# Reshaping an antibody interface against a helix-turn-helix regulator

The starting design is an antibody Fv that sits across a helix and the adjoining loop of a helix-turn-helix transcriptional regulator from Bacillota. Every structure and outcome here is a prediction, and nothing rests on a binding measurement.

Target: MVHWTLHIIMGERRLKIAEVAREAGLAWETVSKIYKGQAEFVSLKTIDALCKALDCQPGDLLKRKEGV

Starting design: VH: QVQLVQSGPEVKKPGASVKVSCKASGYTSTFDHFSWVRQAPGQGLEWLGWIFPDSGRTNYAQKFQGRVTMTTDTSTSTASMELRSLRSDDTAVYYCARGNTFGIIGGELIDVDYLDPWGQGTLVTVSS VL: DIQMTQSPVSLSASVGDRVTITCRASQSIYNYLNWYQQKPGRAPKLLIYYASTLHTGGPSRFSGRGSETEFSLTISSLQPEDFATYYCQQDLSDPLTFGQGTKLEIK

Co-folded model of the target and the binder:
């Protein structure tokens, strides 16, 4: 199952949803849904904006784990 | 339940260094950090910095940048804070505290970062 | 740095009173505010996080509210064991900053 890991990166850097949203130029709700692992459809533009704001790669935002 | 136990009180002269240790017992998460906070006699709380034990990443308050070093030893679950070039106004109780970088409210992840638990405190006295 | 200003600096009240302590941030901190209780000679203890969430095991007489720049901690019916100093603290950004504290004395 593929899941978001944005909360891991943000936790390791002690970043808040509001700060990331502002830096990425994204709506708070957009970043919040990704943080909570609730986003199922996200544009490549949104992923790029997060990666620029966090200085990371798309693979740092997503992981695949086996399991239920 | 996590408990933080700190090293005993220290008496130092101006210009010396002090190292305060903080041992965690019980479960800790890889996303927990240790923060150090001090309280001068009759004064409020002042944050010095944090350390993530797994990565060793730190962030120090600018006031202490260059004078403080925080380290961890994951094999013993111990965080340490060293403060150098001590002055009389560094006399304070030094606390370690576990930082929780997210919480769960109503079943959802929330990006909180609160300090819980705290160690019992270590009095550091800097006297001439 | 985000400055946190508490009011009042000290307060005297009787057992059973309703007590409110306020905390103001120098800029919006959304809901990233925590409250701590510190009894004399003891370490601070978390009471409330994320502005209004009571820490597990905390007495229900404590409540927090507010957002952005204005926050309050309310004790609905003051008990003798509530004699302490109370600190607000923002966790939006480093450096973590605390209010100067409110010393609550029971008459």
């Amino acid at each position: 199952m593929v899941h978001w890991t944005l909360h891991i990166i943000m936790g390791e850097r002690r970043l808040k949803i509001a700060e990331v949203a502002r830096e990425a130029g994204l709506a708070w709700e957009t970043v919040s849904k990704i943080y909570k692992g609730q986003a199922e459809f996200v544009s490549l533009k949104t992923i790029d904006a997060l990666c620029k704001a966090l200085d990371c790669q798309p693979g740092d935002l997503l992981k695949r784990k086996e399991g239920v | 339940q996590v408990q933080l136990v700190q090293s005993g009180p220290e008496v130092k002269k101006p210009g010396a260094s002090v190292k305060v240790s903080c041992k965690a017992s019980g479960y800790t998460s890889t996303f927990d950090h240790f923060s150090w906070v001090r309280q001068a006699p009759g004064q409020g709380l002042e944050w010095l910095g944090w350390i993530f034990p797994d990565s060793g990443r730190t962030n120090y308050a600018q006031k202490f940048q260059g004078r403080v070093t925080m380290t961890t030893d994951t094999s013993t679950s111990t965080a340490s804070m060293e403060l150098r070039s001590l002055r009389s106004d560094d006399t304070a109780v030094y606390y370690c505290a576990r930082g929780n970088t997210f919480g769960i409210i109503g079943g959802e992840l929330i990006d909180v970062d609160y300090l819980d638990p705290w160690g019992q405190g270590t009095l550091v006295t800097v006297s001439s | 740095d985000i400055q946190m200003t508490q009011s009042p600096v000290s307060l005297s009240a009787s057992v059973g009173d309703r007590v409110t302590i306020t905390c103001r941030a120098s800029q919006s901190i959304y809901n990233y505010l925590n409250w701590y209780q510190q009894k004399p000679g003891r370490a601070p203890k978390l009471l409330i996080y994320y502005a209004s969430t009571l820490h597990t095991g905390g007495p229900s007489r404590f409540s927090g509210r507010g957002s952005e720049t204005e926050f309050s901690l309310t004790i609905s019916s003051l008990q003798p064991e509530d004699f302490a100093t109370y600190y607000c603290q923002q966790d939006l950004s480093d450096p973590l900053t605390f209010g100067q504290g409110t010393k609550l004395e029971i008459k």

Numbering runs sequentially along each chain. Antibody residues are marked HC (heavy chain) or LC (light chain), and unmarked residues belong to the target.

The target's loop residue R14 lies against HC H33, HC W50 and HC F52 and forms salt bridges with HC D113 and LC D94. Nearby K16 is met by LC Y32 and LC D91. CDR-H3 reaches toward H7, I17, Y35 and K36, while HC F31 rests on I8. Each candidate is built from and compared with the working design, meaning the best so far.

## Around the target's R14 and K16

The first candidate, LC Y32A, removes a CDR-L1 ring that lies against K16. It comes out behind in the prediction. No reliable binding pose emerges, so new contacts cannot be read, but alanine probably offers too little surface for the lysine's long aliphatic stem.

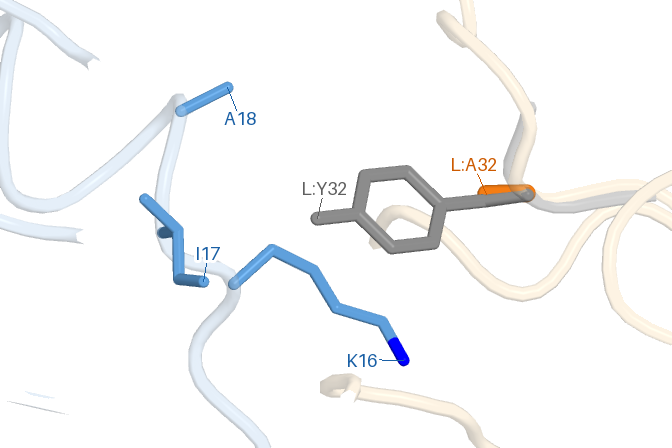
LC Y32A is overlaid on the earlier pose near K16, I17 and A18, with the old side chain gray, the new one orange and target residues blue. These views use one predicted model apiece and draw its polar contacts as dashes; only those that persist from model to model count as bonds in the text.

HC F52G takes away a CDR-H2 ring that contacts E12 and R14. This is predicted to strengthen binding greatly, and it enters the working design. The glycine makes no lasting contact, and HC R57 now sits near the similarly charged R13. These contacts do not explain the gain, though the ring may have crowded the site or constrained its own loop.

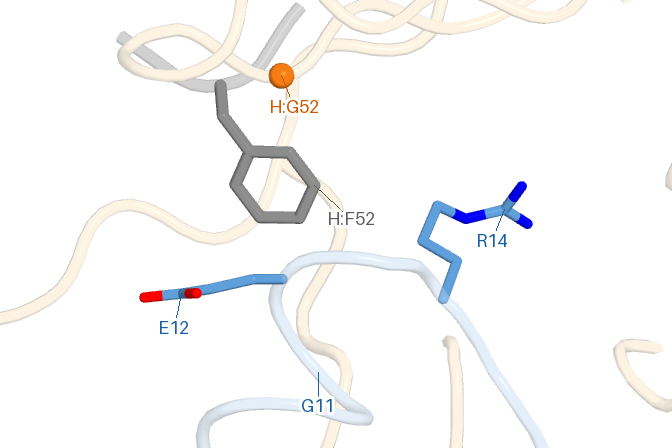
HC F52G is shown with G11, E12 and R14.

In CDR-H1, HC H33R replaces a histidine that packs against R14 and hydrogen-bonds to it. Predicted binding is essentially unchanged, and the histidine stays. The pose shifts, with the arginine reaching the R14 backbone and pairing with E19 but also approaching the positive K16. HC D113 switches its salt bridge from R14 to K16, and HC D111 loses its backbone hydrogen bond to K16. Gains and losses appear to cancel.

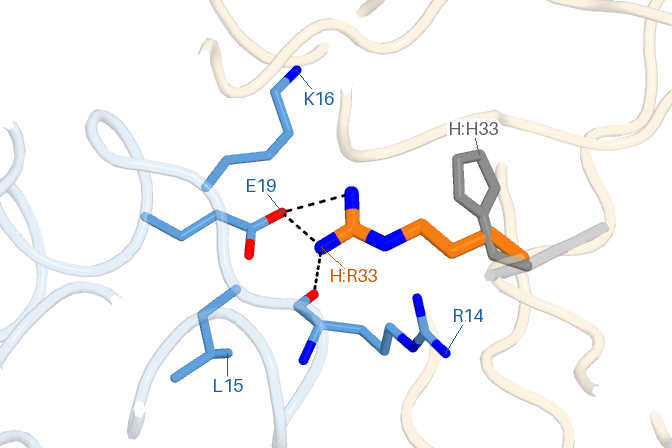
HC H33R is shown with R14, L15, K16 and E19, the old binder overlaid on the new pose.

## CDR-H3 beside K16 and I17

HC D111E/LC D94Y changes two aspartates. HC D111 nestles against K16, I17 and Y35, bonding to K16 through its own backbone and to the backbone of I17, while LC D94 in CDR-L3 pairs with R14. The candidate is expected to be a weaker binder and is set aside. The glutamate keeps the I17 bond but loses the K16 one, and the tyrosine leans on K16. Both salt bridges to R14, from LC D94 and HC D113, disappear, so either substitution could contribute.

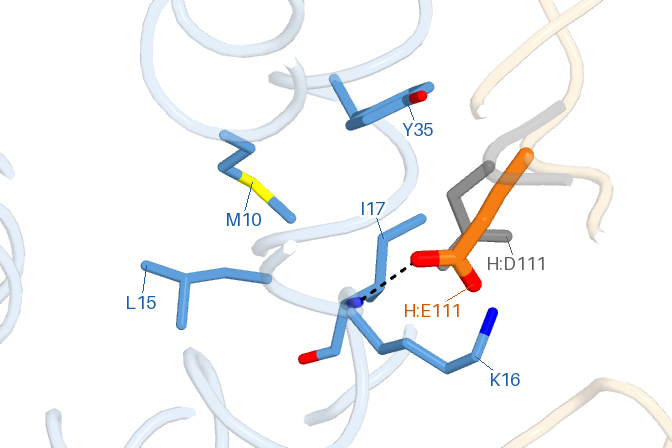
HC D111E is shown with M10, L15, K16, I17 and Y35.

HC D111E alone tests the same position against K16, I17 and Y35. It is predicted to weaken binding, so aspartate remains. Again the backbone bond to K16 goes, as does the packing of LC Y32, although HC D113 gains a salt bridge to K16. Since the charge is unchanged, the extra methylene probably holds the loop out of register with the target.

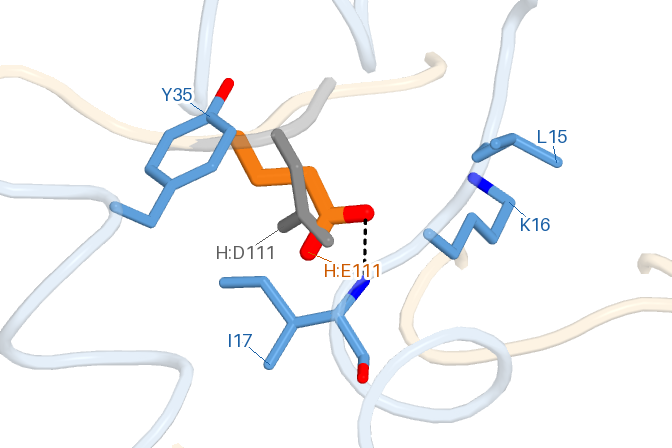
HC D111E is shown with L15, K16, I17 and Y35.

Next door, HC V112D puts an acid in place of a valine that only grazes K16. The prediction puts the two about level, and valine is kept. The aspartate finds no stable partner, while HC D113 gains contact with K16 and LC Y32 loses it. A nearby opposite charge seems to offer little unless the side chain actually engages it.

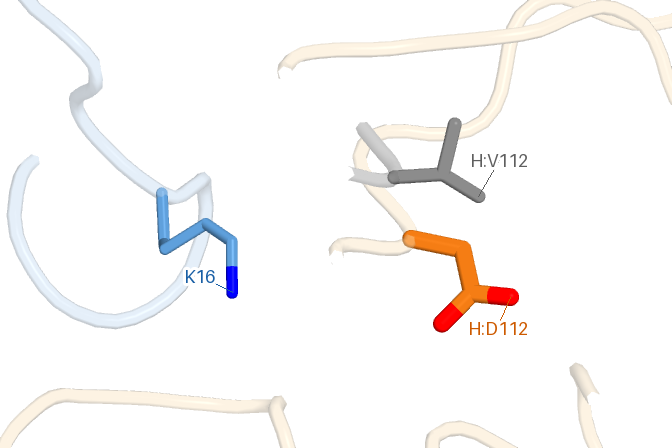
HC V112D is shown with K16.

## The helical surfaces and their neighbors

HC F31Y adds a hydroxyl to a CDR-H1 ring that, in the working design, no longer touches the target consistently. The candidate comes out ahead in the prediction and becomes the working design. The tyrosine lies across I8, G11 and E12, and HC T30 gains a hydrogen bond to E12. A ring with a polar tip plausibly suits this boundary between hydrophobic and charged surface.

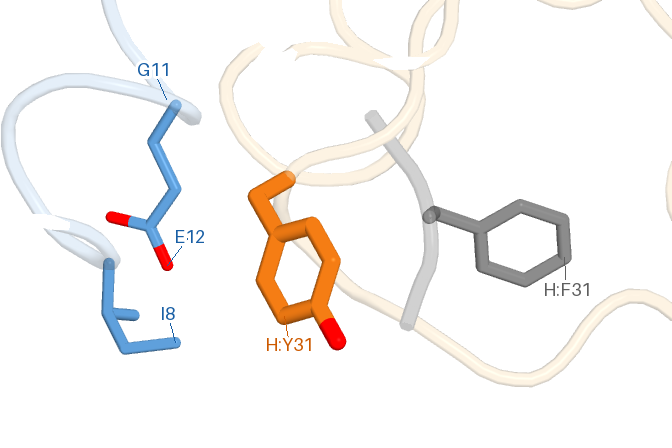
HC F31Y is shown with I8, G11 and E12, the old binder overlaid on the new pose.

HC H33Q exchanges the histidine that packs on and bonds to R14 for a flexible amide. Binding is predicted to weaken, and the substitution is dropped. Glutamine still touches R14 but bonds to the G11 backbone instead. HC T30 loses its bond to E12 and HC Y31 leaves G11, suggesting that an unsettled CDR-H1 costs more than new CDR-H3 contacts return.

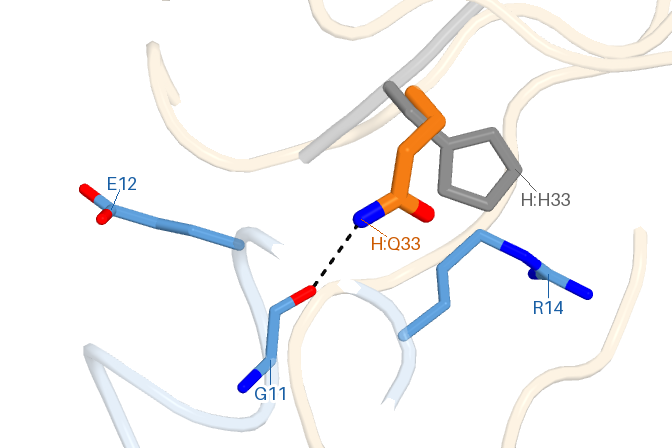
HC H33Q is shown with G11, E12 and R14.

HC L109S shortens a CDR-H3 leucine that spans H7, Y35 and K36. A weaker binder is expected, so leucine stays. Serine reaches only Y35, and the contacts of HC Y31 with I8 and HC T101 with G11 also vanish. A small polar group probably cannot fill the space among two rings and a lysine stem.

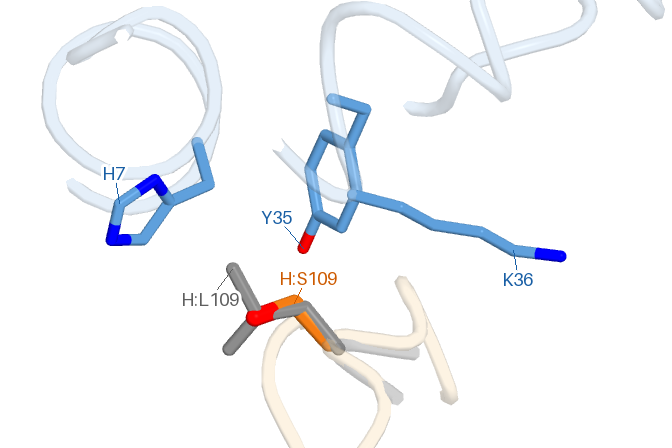
HC L109S is shown with H7, Y35 and K36.

HC D111G/LC D91E alters both the aspartate beside K16, I17 and Y35 and a CDR-L3 aspartate that holds K16 by a salt bridge and a backbone hydrogen bond. The pair falls far behind in the prediction and is discarded. The model finds no dependable pose. Disturbing two partners of K16 at once may undo the fit, but their separate effects are unknown.

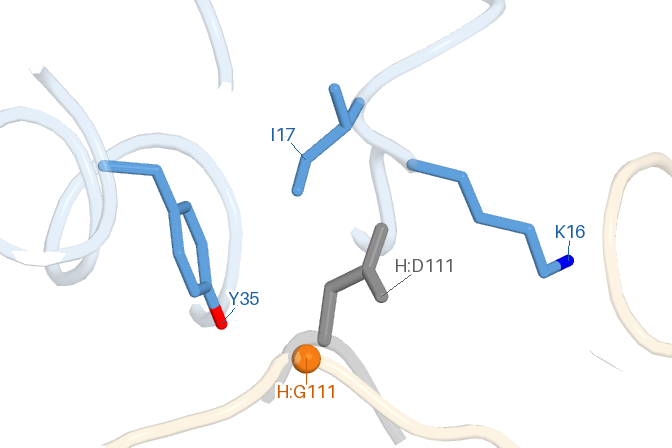
HC D111G is shown with K16, I17 and Y35.

HC H33Y/HC L109N replaces the histidine bonded to R14 and the leucine against H7, Y35 and K36. This candidate is expected to be a much weaker binder, and neither substitution is kept. Tyrosine preserves both the packing and the hydrogen bond at R14, while asparagine retains H7 and Y35 but loses K36. The bonds from HC T30 to E12 and HC D111 to K16 also go. A cost from making HC L109 polar would agree with the serine result, though the tyrosine may share responsibility.

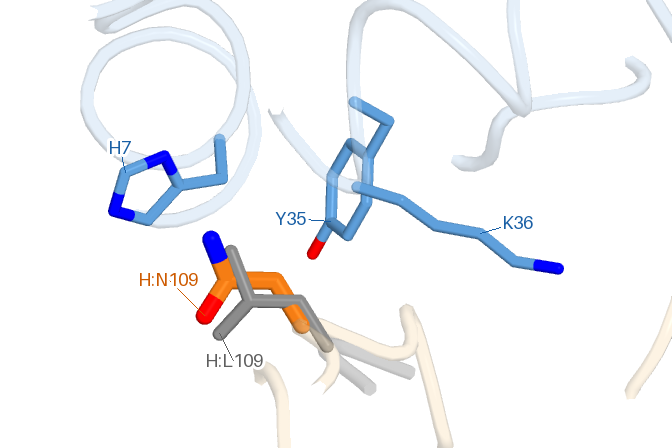
HC L109N is shown with H7, Y35 and K36.

## Where the two chains meet the target loop

LC Y32D offers K16 a negative charge in place of the ring it rests against. The substitution is predicted to weaken binding, and tyrosine remains. A salt bridge does form, but HC D111 loses its backbone bond to K16. Together with the alanine result, this suggests that the position needs a broad packing surface more than a charge, perhaps because LC D91 already pairs with the lysine.

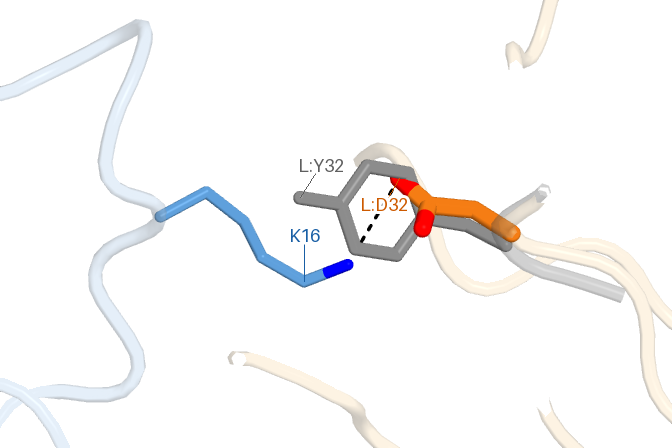
LC Y32D is shown with K16.

HC I110T/HC D113F changes an isoleucine that just brushes Y35 and K36 and an aspartate that pairs with R14. The candidate is expected to be a stronger binder, and both substitutions join the working design. The threonine's backbone bonds to Y35, and the phenylalanine packs against G11, R14 and K16. HC H33 trades its bond to R14 for one to the E12 backbone, while HC T30 releases E12. A ring among the long basic side chains may be worth more than the lost salt bridge, but neither substitution is tested alone.

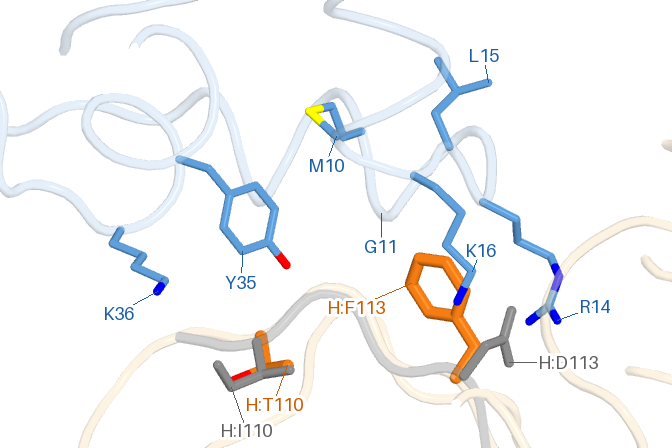
HC I110T and HC D113F are shown with M10, G11, R14, L15, K16, Y35 and K36.

HC F113Y/LC D91Y alters that ring against G11, R14 and K16, along with the aspartate that now pairs with both R14 and K16. It comes out far behind in the prediction and is not adopted. HC Y113 touches only R14. LC Y91 packs on K16 and bonds to R14 through its backbone, but both salt bridges are gone. Lost charge pairing and crowding by the tyrosines are each plausible causes.

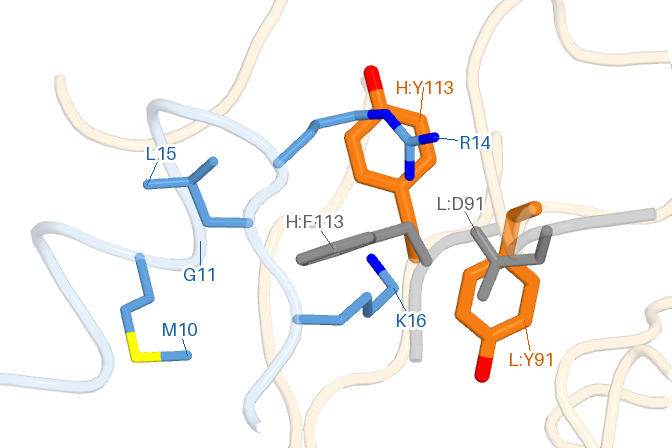
HC F113Y and LC D91Y are shown with M10, G11, R14, L15 and K16.

## Along the helix from H7 to R13

HC F102W/HC D111L enlarges a CDR-H3 ring lying on H7 and I8 and replaces the aspartate fitted against K16, I17 and Y35. Predicted binding weakens sharply, and the working design stands. No trustworthy pose is available to inspect. Leucine's side chain cannot hydrogen-bond to the I17 backbone and tryptophan may be too large, but the effects cannot be separated.

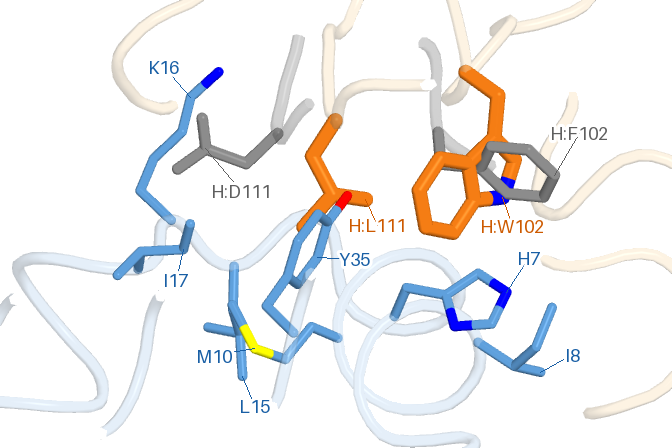
HC F102W and HC D111L are overlaid on the earlier pose near H7, I8, K16, I17 and Y35.

HC F102L swaps the same ring on H7 and I8 for a branched aliphatic group. A much weaker binder is expected, so phenylalanine is retained. Leucine touches H7 and Y35 but leaves I8, as does HC T101. Farther away, HC F113 loses K16 and LC D91 loses its salt bridge to R14. The flat ring probably helps seat the whole loop in a way that hydrophobicity alone does not.

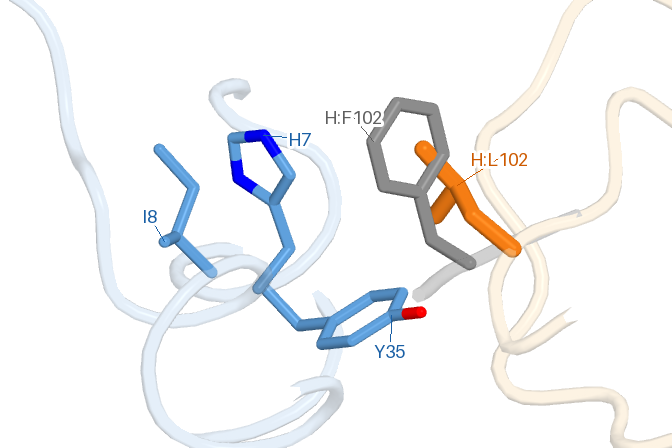
HC F102L is shown with H7, I8 and Y35.

HC R57W replaces a CDR-H2 arginine that packs against R13 despite their shared charge. The prediction shows no real difference, and arginine stays. Tryptophan keeps the packing without the like-charge pairing, while HC H33 gains a bond to the G11 backbone and HC D111 loses one to Y35. Any repulsion here seems to have been minor or to be offset by these adjustments.

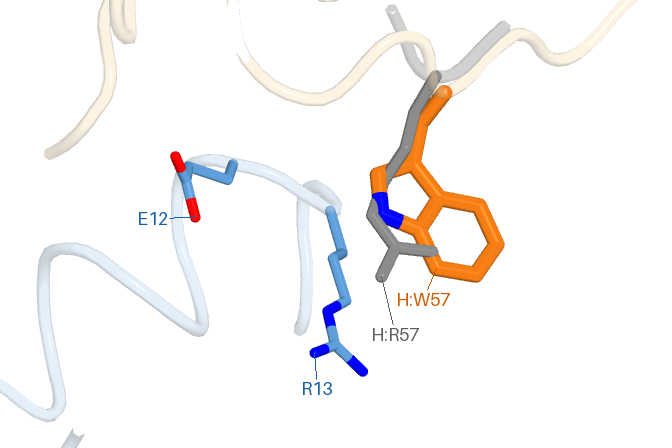
HC R57W is shown with E12 and R13.

## What this target wants from a binder

The best design carries HC F31Y/HC F52G/HC I110T/HC D113F. It has a confidently modelled interface and is predicted to bind far more strongly than the starting design.

Final design: VH: QVQLVQSGPEVKKPGASVKVSCKASGYTSTYDHFSWVRQAPGQGLEWLGWIGPDSGRTNYAQKFQGRVTMTTDTSTSTASMELRSLRSDDTAVYYCARGNTFGIIGGELTDVFYLDPWGQGTLVTVSS VL: DIQMTQSPVSLSASVGDRVTITCRASQSIYNYLNWYQQKPGRAPKLLIYYASTLHTGGPSRFSGRGSETEFSLTISSLQPEDFATYYCQQDLSDPLTFGQGTKLEIK

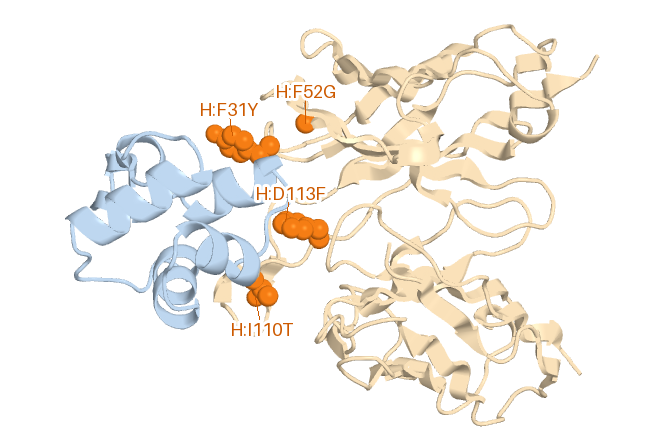
The whole final complex is shown with the target pale blue, the binder pale orange and the side chains that differ from the start as orange spheres.

The predictions favor a mix of acids and rings around the target's R14 and K16. LC D91 and LC D94 supply the salt bridges, while LC Y32, HC W50 and HC F113 supply packing surface. The support for HC F113 comes jointly with HC T110, and the two LC acids are only changed alongside other substitutions. At HC D111, the short aspartate is preferred to glutamate, apparently because it lets the loop fit closely against K16, I17 and Y35.

On the helical surfaces, the predictions favor HC F102 against H7 and I8, HC Y31 across I8 and E12, and hydrophobic HC L109 among H7, Y35 and K36, with HC E108 pairing with K36. Near E12 and R14, HC G52 is strongly preferred to phenylalanine. HC H33 accepts arginine better than glutamine, and HC R57 and HC V112 tolerate the replacements tried.

The predictions argue against restoring the ring at HC position 52, removing the rings of LC Y32 or HC F102, lengthening HC D111, or making HC L109 small and polar. They also caution against judging a substitution by a new salt bridge alone, since the surrounding packing and backbone bonds can matter more.